User: The target is a nuclease-related domain-containing protein from Coprococcus eutactus: MKEDRIKIGEEFEEKVYEELKAKLPKDAIILRNMYFITDGYINSELGYKTVQMDIIVICKGVFVIECKFLKNEKYSKIENCKTDNKKYKGRLCAYRFVNGKETRIKKSLYGLNQNESHYRFLRDILIKRFGFVTIKAITVFGGISKDKLKIKKVKENNYIYHEFDLVGCLKWALDTWSFAPLNEKNVAEFLSKIELKDIGREEVHIKQVEYFLNTKISNYSI

The starting minibinder is: MKEKDRKEFERIYAELAEVVEEKKKTGKVDLEKAFDLADKLEDLLARGPGEKEKREALRKLYAELK

This is the structural model for those sequences.
């Protein structure tokens, strides 16, 4: 069950990576499965908090891409949760039909907030070394049919695409957006230099994620 | 670009130009502010095609922030 979900997520990420590699400009630099150490100490067992990023595209700017697989048959609709509270703006509400009525599933999806934290991390480390750099976050959803996604943008720096739209939208951005001048190779070399490469990095990261989920068991309702 | 978006763009662009001017005068730059303003300007431009002159002006302003 847990292993099957991990495998499906890895397969989706691989699919996105291969499509980007095949269709973006040849000189685009595409980094994947990057781990970084933050300065957030947790405890003596878990050490410093790590972050994991699915895909980083360096082409005219820096795009951190988070891949989210949602099973099509589980949902009738995914949309932004309706709330006036800025704290909850990144939450997604999932629905399915129950007795012919579209009913909200009791489920909180935090994926947009995760990629916002990735954006902020990259912004903080790149600003110190390179100064002003164009950085955007992209969350890409797959598996689920496009017509079931009713997700609207929450933050100016955080874009949301269905897997069928990702490459076309990214190529349009590369052709039309303003970009700060960037030495793409130097950025890629810097990120690769500071990347956590320890063999056990994934297992440690998973334990940290489980720790934070367990300490948050009682804290949310939608 | 709609008129309300054009007015908002001009306001935010002027703020970013002030950050650049401060850099020219003092050598100091508020990069956190520059990032926030740039994200807003790019979001306004991303709402549609066109505005080639605004995009080129913004690119040049970014080059002065380096």
């Amino acid at each position: 069950m847990k292993e099957d979900r991990i495998k499906i997520g890895e397969e989706f990420e691989e699919k996105v990576y291969e499509e980007l590699k095949a269709k973006l400009p040849k000189d685009a630099i595409i980094l994947r499965n990057m781990y970084f150490i933050t300065d957030g100490y947790i405890n003596s067992e878990l050490g410093y908090k790590t972050v994991q990023m699915d895909i980083i595209v360096i082409c005219k700017g820096v795009f951190v891409i988070e891949c989210k697989f949602l099973k099509n048959e589980k949902y009738s609709k995914i949309e932004n949760c309706k709330t006036d509270n800025k704290k909850y703006k990144g939450r997604l509400c999932a629905y399915r039909f129950v007795n012919g009525k579209e009913t909200r599933i009791k489920k909180s999806l935090y994926g947009l907030n995760q990629n916002e934290s990735h954006y902020r991390f990259l912004r903080d480390i790149l600003i110190k070394r390179f100064g002003f750099v164009t950085i955007k976050a992209i969350t890409v959803f797959g598996g689920i049919s496009k017509d079931k996604l009713k997700i609207k943008k929450v933050k100016e720096n955080n874009y949301i695409y269905h897997e069928f739209d990702l490459v076309g939208c990214l190529k349009w951005a590369l052709d039309t957006w303003s970009f700060a001048p960037l030495n793409e190779k130097n950025v890629a070399e810097f990120l690769s230099k500071i990347e956590l490469k320890d063999i056990g990095r994934e297992e440690v990261h998973i334990k940290q994620v489980e720790y934070f989920l367990n300490t948050k068991i009682s804290n949310y309702s939608i | 670009m709609k008129e309300k978006d054009r007015k908002e763009f001009e306001r935010i662009y002027a703020e970013l130009a002030e950050v650049v001017e401060e850099k020219k005068k003092t050598g100091k730059v508020d990069l956190e502010k520059a990032f926030d303003l740039a994200d807003k300007l790019e979001d306004l431009l991303a709402r549609g095609p066109g505005e080639k002159e605004k995009r080129e002006a913004l690119r040049k302003l970014y080059a002065e922030l380096k």

Where do they meet?

Reply: The binder's second and third helices cover a hydrophobic target patch around I127 and F132, bordered by basic R120, R123 and K136 and a loop spanning W177 to P181. Residues numbered above 100 here are the target's; the rest are the binder's. Every structure and binding outcome is a computer prediction, not a measurement.

User: Binder E42 forms a salt bridge with target K136. Is E42Q a help, a hindrance, or neither?

Reply: A predicted help, so it enters the working design. Q42 still touches K136, reaches W177 and hydrogen-bonds to the S178 backbone, which may outweigh the lost charge pair.

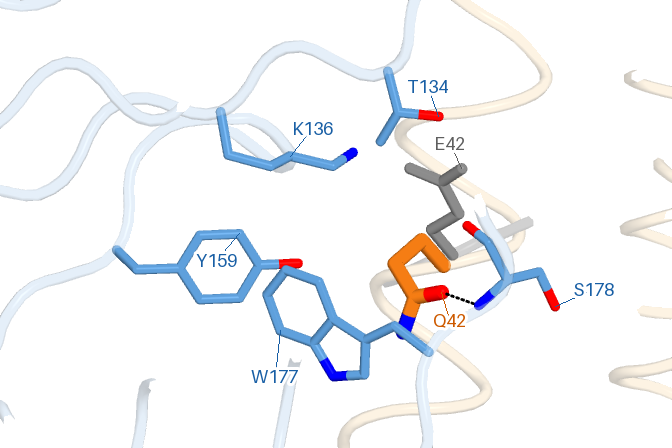
E42Q near K136, W177 and S178, with the old side chain gray, the new one orange and target residues blue. The close-ups each come from a single predicted structure, whose polar contacts are dashed; the text follows the consensus of the predictions, so the two can differ.

User: L31 and F35 lie against I127 and F132, and Y62 against F132 and S178 to A180. Does L31V+F35L+Y62W bind worse than the working design?

Reply: Yes, far worse in the prediction. No reliable pose emerges, so contacts cannot explain it, though all three changes alter residues covering F132.

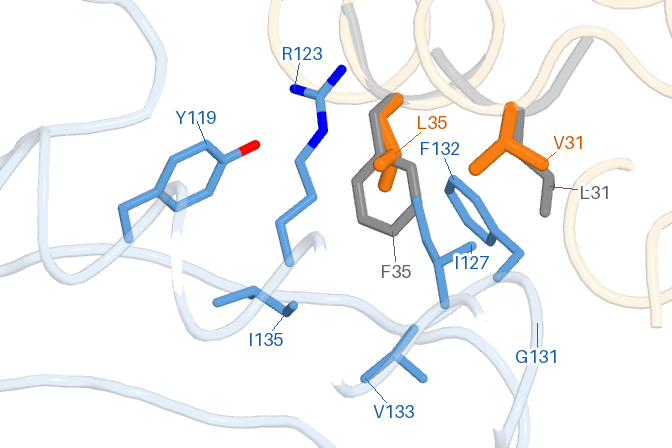
L31V+F35L overlaid on the earlier pose, near I127 and F132.

User: Should I expect F35V+Y62K, replacing both those rings on F132, to boost binding?

Reply: No, expect a steep decline. The binder's placement is again uncertain; a small valine and a charged lysine plausibly cover the hydrophobic patch poorly.

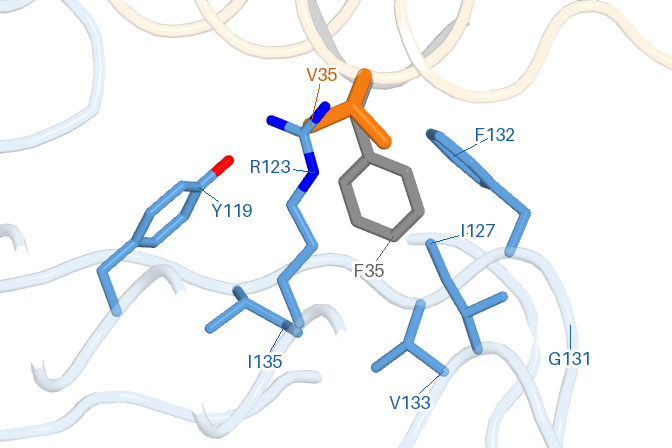
F35V overlaid on the earlier pose, near I127 and F132.

User: What is your verdict on L31Y+F35Y, at the positions touching I127 and F132?

Reply: A help, as modelled, and both are carried forward. The tyrosines keep those contacts, and Y35 hydrogen-bonds to the V133 backbone, although binder D36 loses its salt bridge to R123. A ring with a hydroxyl may suit this patch, but neither change is isolated.

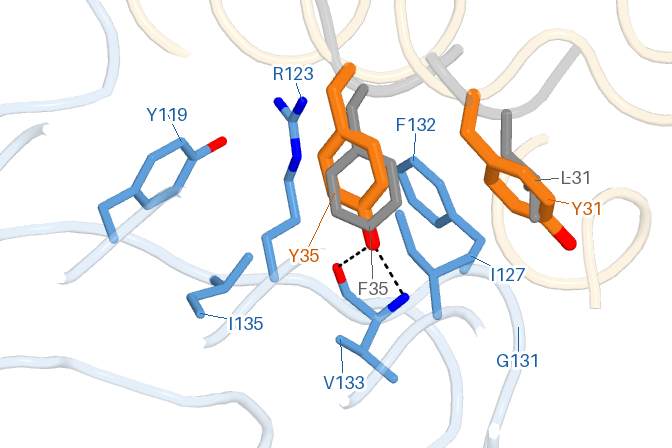
L31Y+F35Y beside I127, F132 and V133.

User: E32 pairs with R120 and R123, while Q42 bonds to the S178 backbone. Is E32H+Q42M worse than the working design?

Reply: Yes, predicted binding is much worse. H32 only grazes R123 and D124, and M42 rests on T134 and S178 without the hydrogen bond. Losing polar interactions at both sites probably costs it.

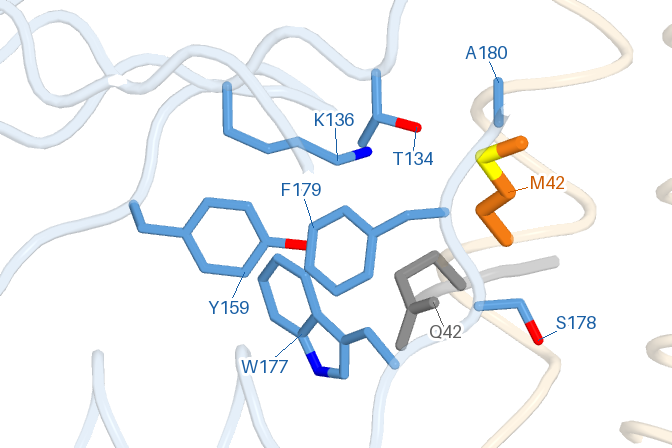
Q42M among T134, W177 and S178.

User: Y31 and Y35 both cover I127 and F132. Should Y31R+Y35L improve binding?

Reply: No, expect a large drop. The binder sits differently, with R31 pairing with D124 but close to positive K128, and L35 touching R123 and I127. Neither reaches F132, suggesting the tyrosines help hold the earlier pose.

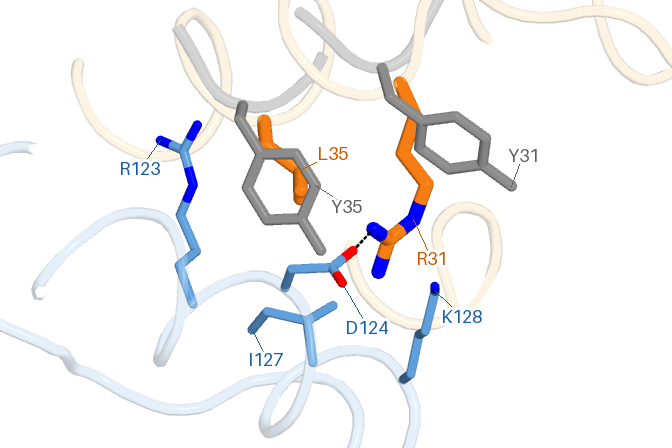
Y31R+Y35L near D124, I127 and K128, with the old binder overlaid on the new pose.

User: E32 pairs with R120 and R123, D39 bonds to Y119 and K136, and L58 touches S178. Does E32Y+D39Y+L58N help or hinder?

Reply: It is predicted to hinder greatly. Removing two acids facing basic residues is a plausible cause, but there is no dependable pose to check.

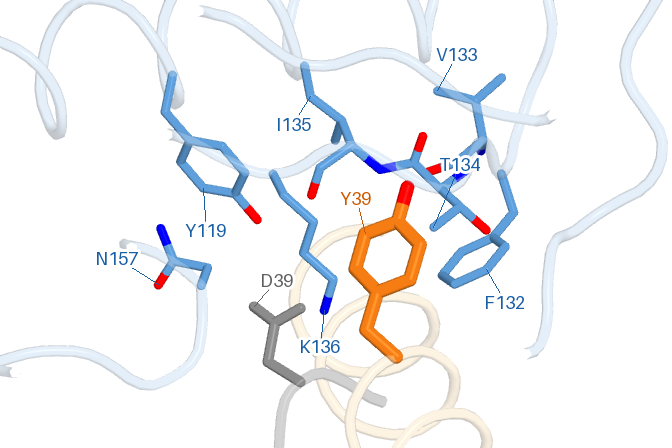
D39Y overlaid on the earlier pose, near Y119 and K136.

User: Y35 bonds to the V133 backbone, and K66 to those of F130, F132 and P181. Is Y35V+K66I a weaker binder?

Reply: Yes, it is computed to be far weaker. V35 still touches I127 and F132, and I66 touches P181, but neither side chain can hydrogen-bond, which likely matters.

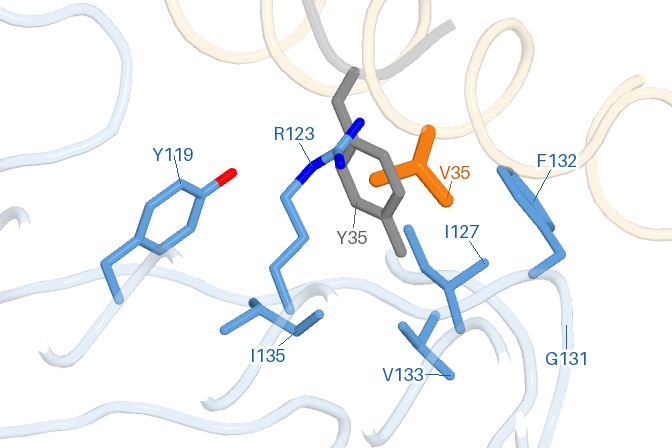
Y35V beside I127, F132 and V133.

User: D39 bonds to Y119 and K136, whereas A46 hardly reaches W177. Can I expect a boost from D39A+A46L?

Reply: No, expect a decline. L46 settles against W172 and W177, but A39 touches only E156. The added packing apparently cannot repay the aspartate's lost bonds.

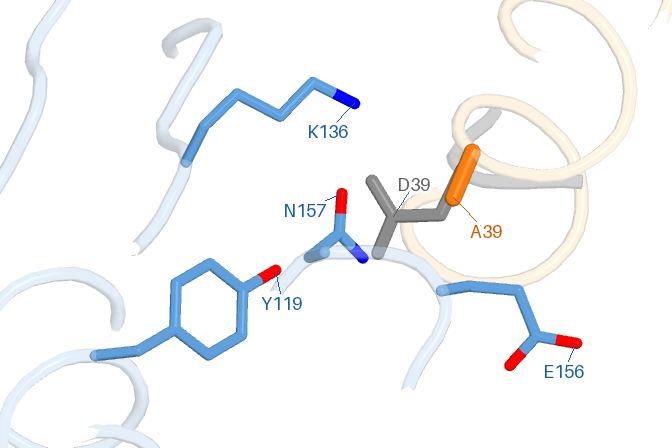
D39A near Y119, K136 and E156.

User: How would you judge Y35W+D39E, enlarging the residues bonded to V133 and to Y119 and K136?

Reply: A major hindrance, by prediction. W35 touches more of the patch but loses the V133 hydrogen bond; E39 keeps K136 and trades Y119 for Y159. Precise fit may matter more than bulk here.

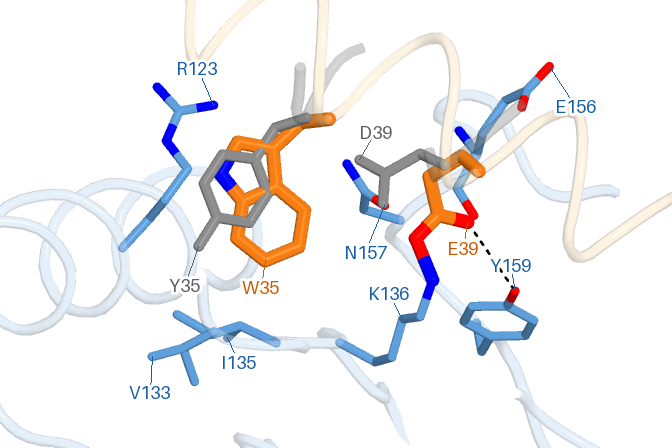
Y35W+D39E near V133, K136 and Y159.

User: E32 pairs with R120 and R123, and R59 skims S178 and F179. Does E32R+R59W fall behind the working design?

Reply: Yes, far behind in modelled binding. W59 finds P181, but R32 puts a positive charge beside R123, probably turning attraction into repulsion.

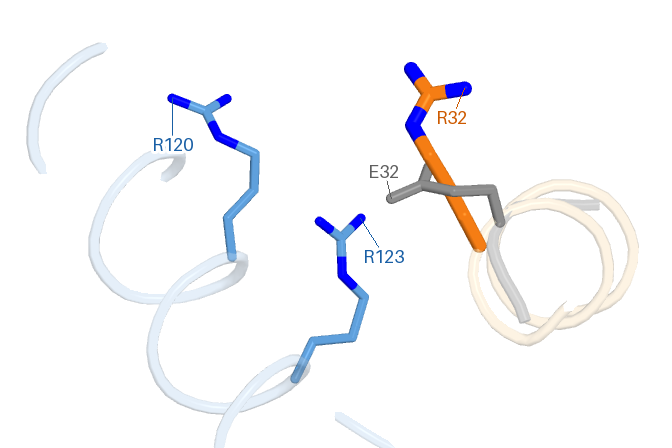
E32R facing R120 and R123.

User: A46 just brushes W177, and Y62 lies on F132 and S178 to A180. Should A46E+Y62L strengthen binding?

Reply: Yes, a boost is predicted, and both join the working design. E46 hydrogen-bonds to W172 and W177, while L62 retains F132, F179 and A180. The tryptophan bonds may supply the gain, though the changes are not separated.

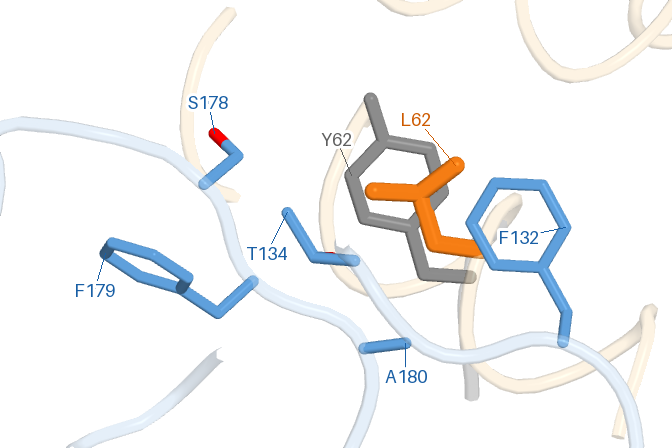
Y62L against F132, F179 and A180.

User: D39 now bonds to K136, K153, N157 and Y159, and A63 touches P181. Is D39E+A63R helpful, harmful, or neither?

Reply: Very harmful to predicted binding. R63 still touches P181, while E39 bonds to Y119 but loses both salt bridges. The longer acid may fit this polar cluster poorly, though R63 could share the blame.

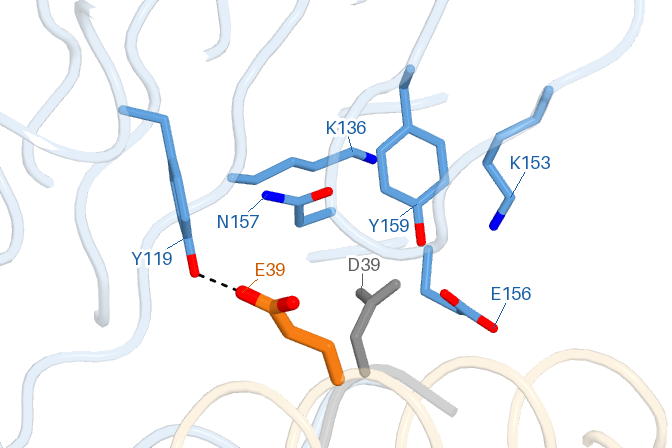
D39E among Y119, K136, K153 and N157.

User: Is E32D, shortening the acid paired with R120 and R123, worse than the working design?

Reply: No, their predictions are comparable, and E32 stays. D32 keeps both salt bridges, suggesting charge matters more than length here.

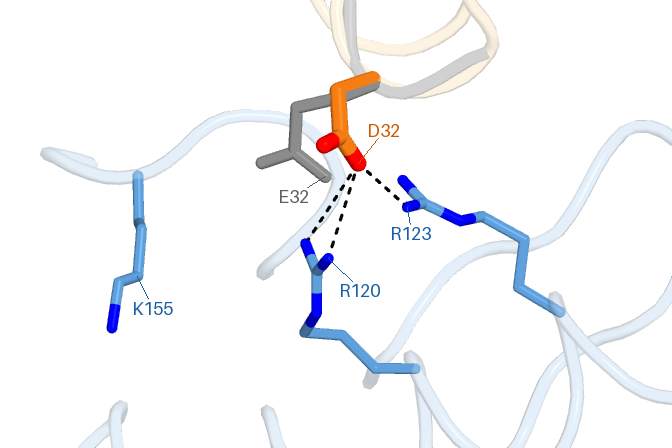
E32D facing R120 and R123.

User: With E32 on those arginines and L62 on F132, F179 and A180, would E32K+L62F boost binding?

Reply: No, expect a decline. F62 keeps the packing and adds S178, but K32 has no lasting target contact. The missing salt bridges are the likelier cause.

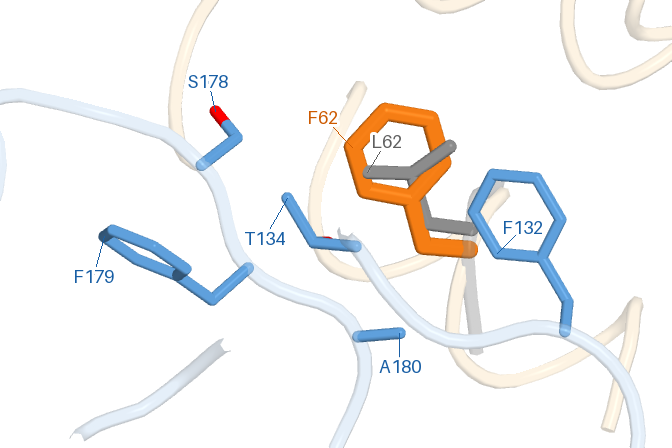
L62F against F132, S178 and F179.

User: E32 pairs with the arginines, loop residue G48 has no stable contact, and R55 bonds to T176 and S178. Your verdict on E32D+G48A+R55K?

Reply: A predicted help, and all three are kept. D32 holds both salt bridges, A48 stays clear of the target, and K55 keeps S178 while bonding to the D175 backbone in place of T176's. Nearby, Q42 gains bonds to K136 and W177, although Y31 leaves F132. Since E32D alone makes little difference, K55 or A48 may be responsible.

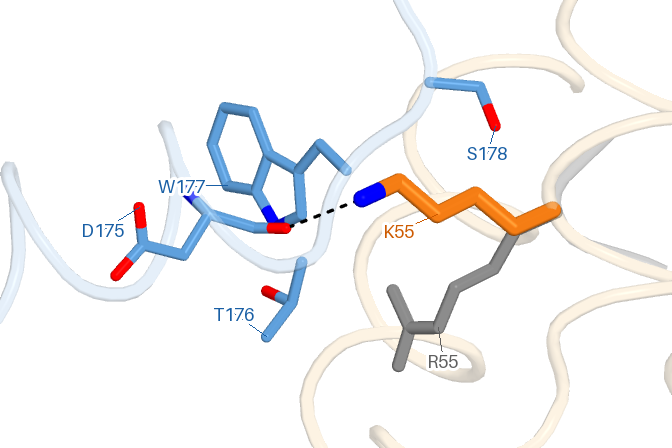
R55K beside D175, T176 and S178.

User: Which design comes out best overall?

Reply: That variant, combining L31Y+E32D+F35Y+E42Q+A46E+G48A+R55K+Y62L, is predicted to bind far better than the start: MKEKDRKEFERIYAELAEVVEEKKKTGKVDYDKAYDLADKLQDLLERAPGEKEKKEALRKLLAELK

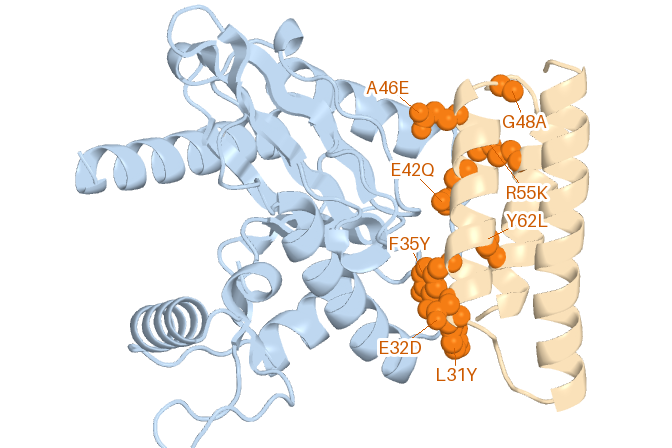
The final complex, with the target pale blue, the binder pale orange and changed side chains as orange spheres.

User: What does this target want from a binder?

Reply: The predictions favor a hydrophobic center ringed by well-matched polar groups. On the binder, that means tyrosines at 31 and 35 over I127, with Y35 also covering F132 and bonding to the V133 backbone, while leucine suffices at 62. Around them, they favor either acid at 32 for R120 and R123, aspartate at 39 for K136 and K153, and hydrogen-bonding Q42, E46, K55 and K66 for the tryptophans and exposed backbone.

They disfavor variants that remove the acid at 32, replace D39, or put valine, leucine or tryptophan at 35. Those changes all come in combinations, so their individual costs remain inferred.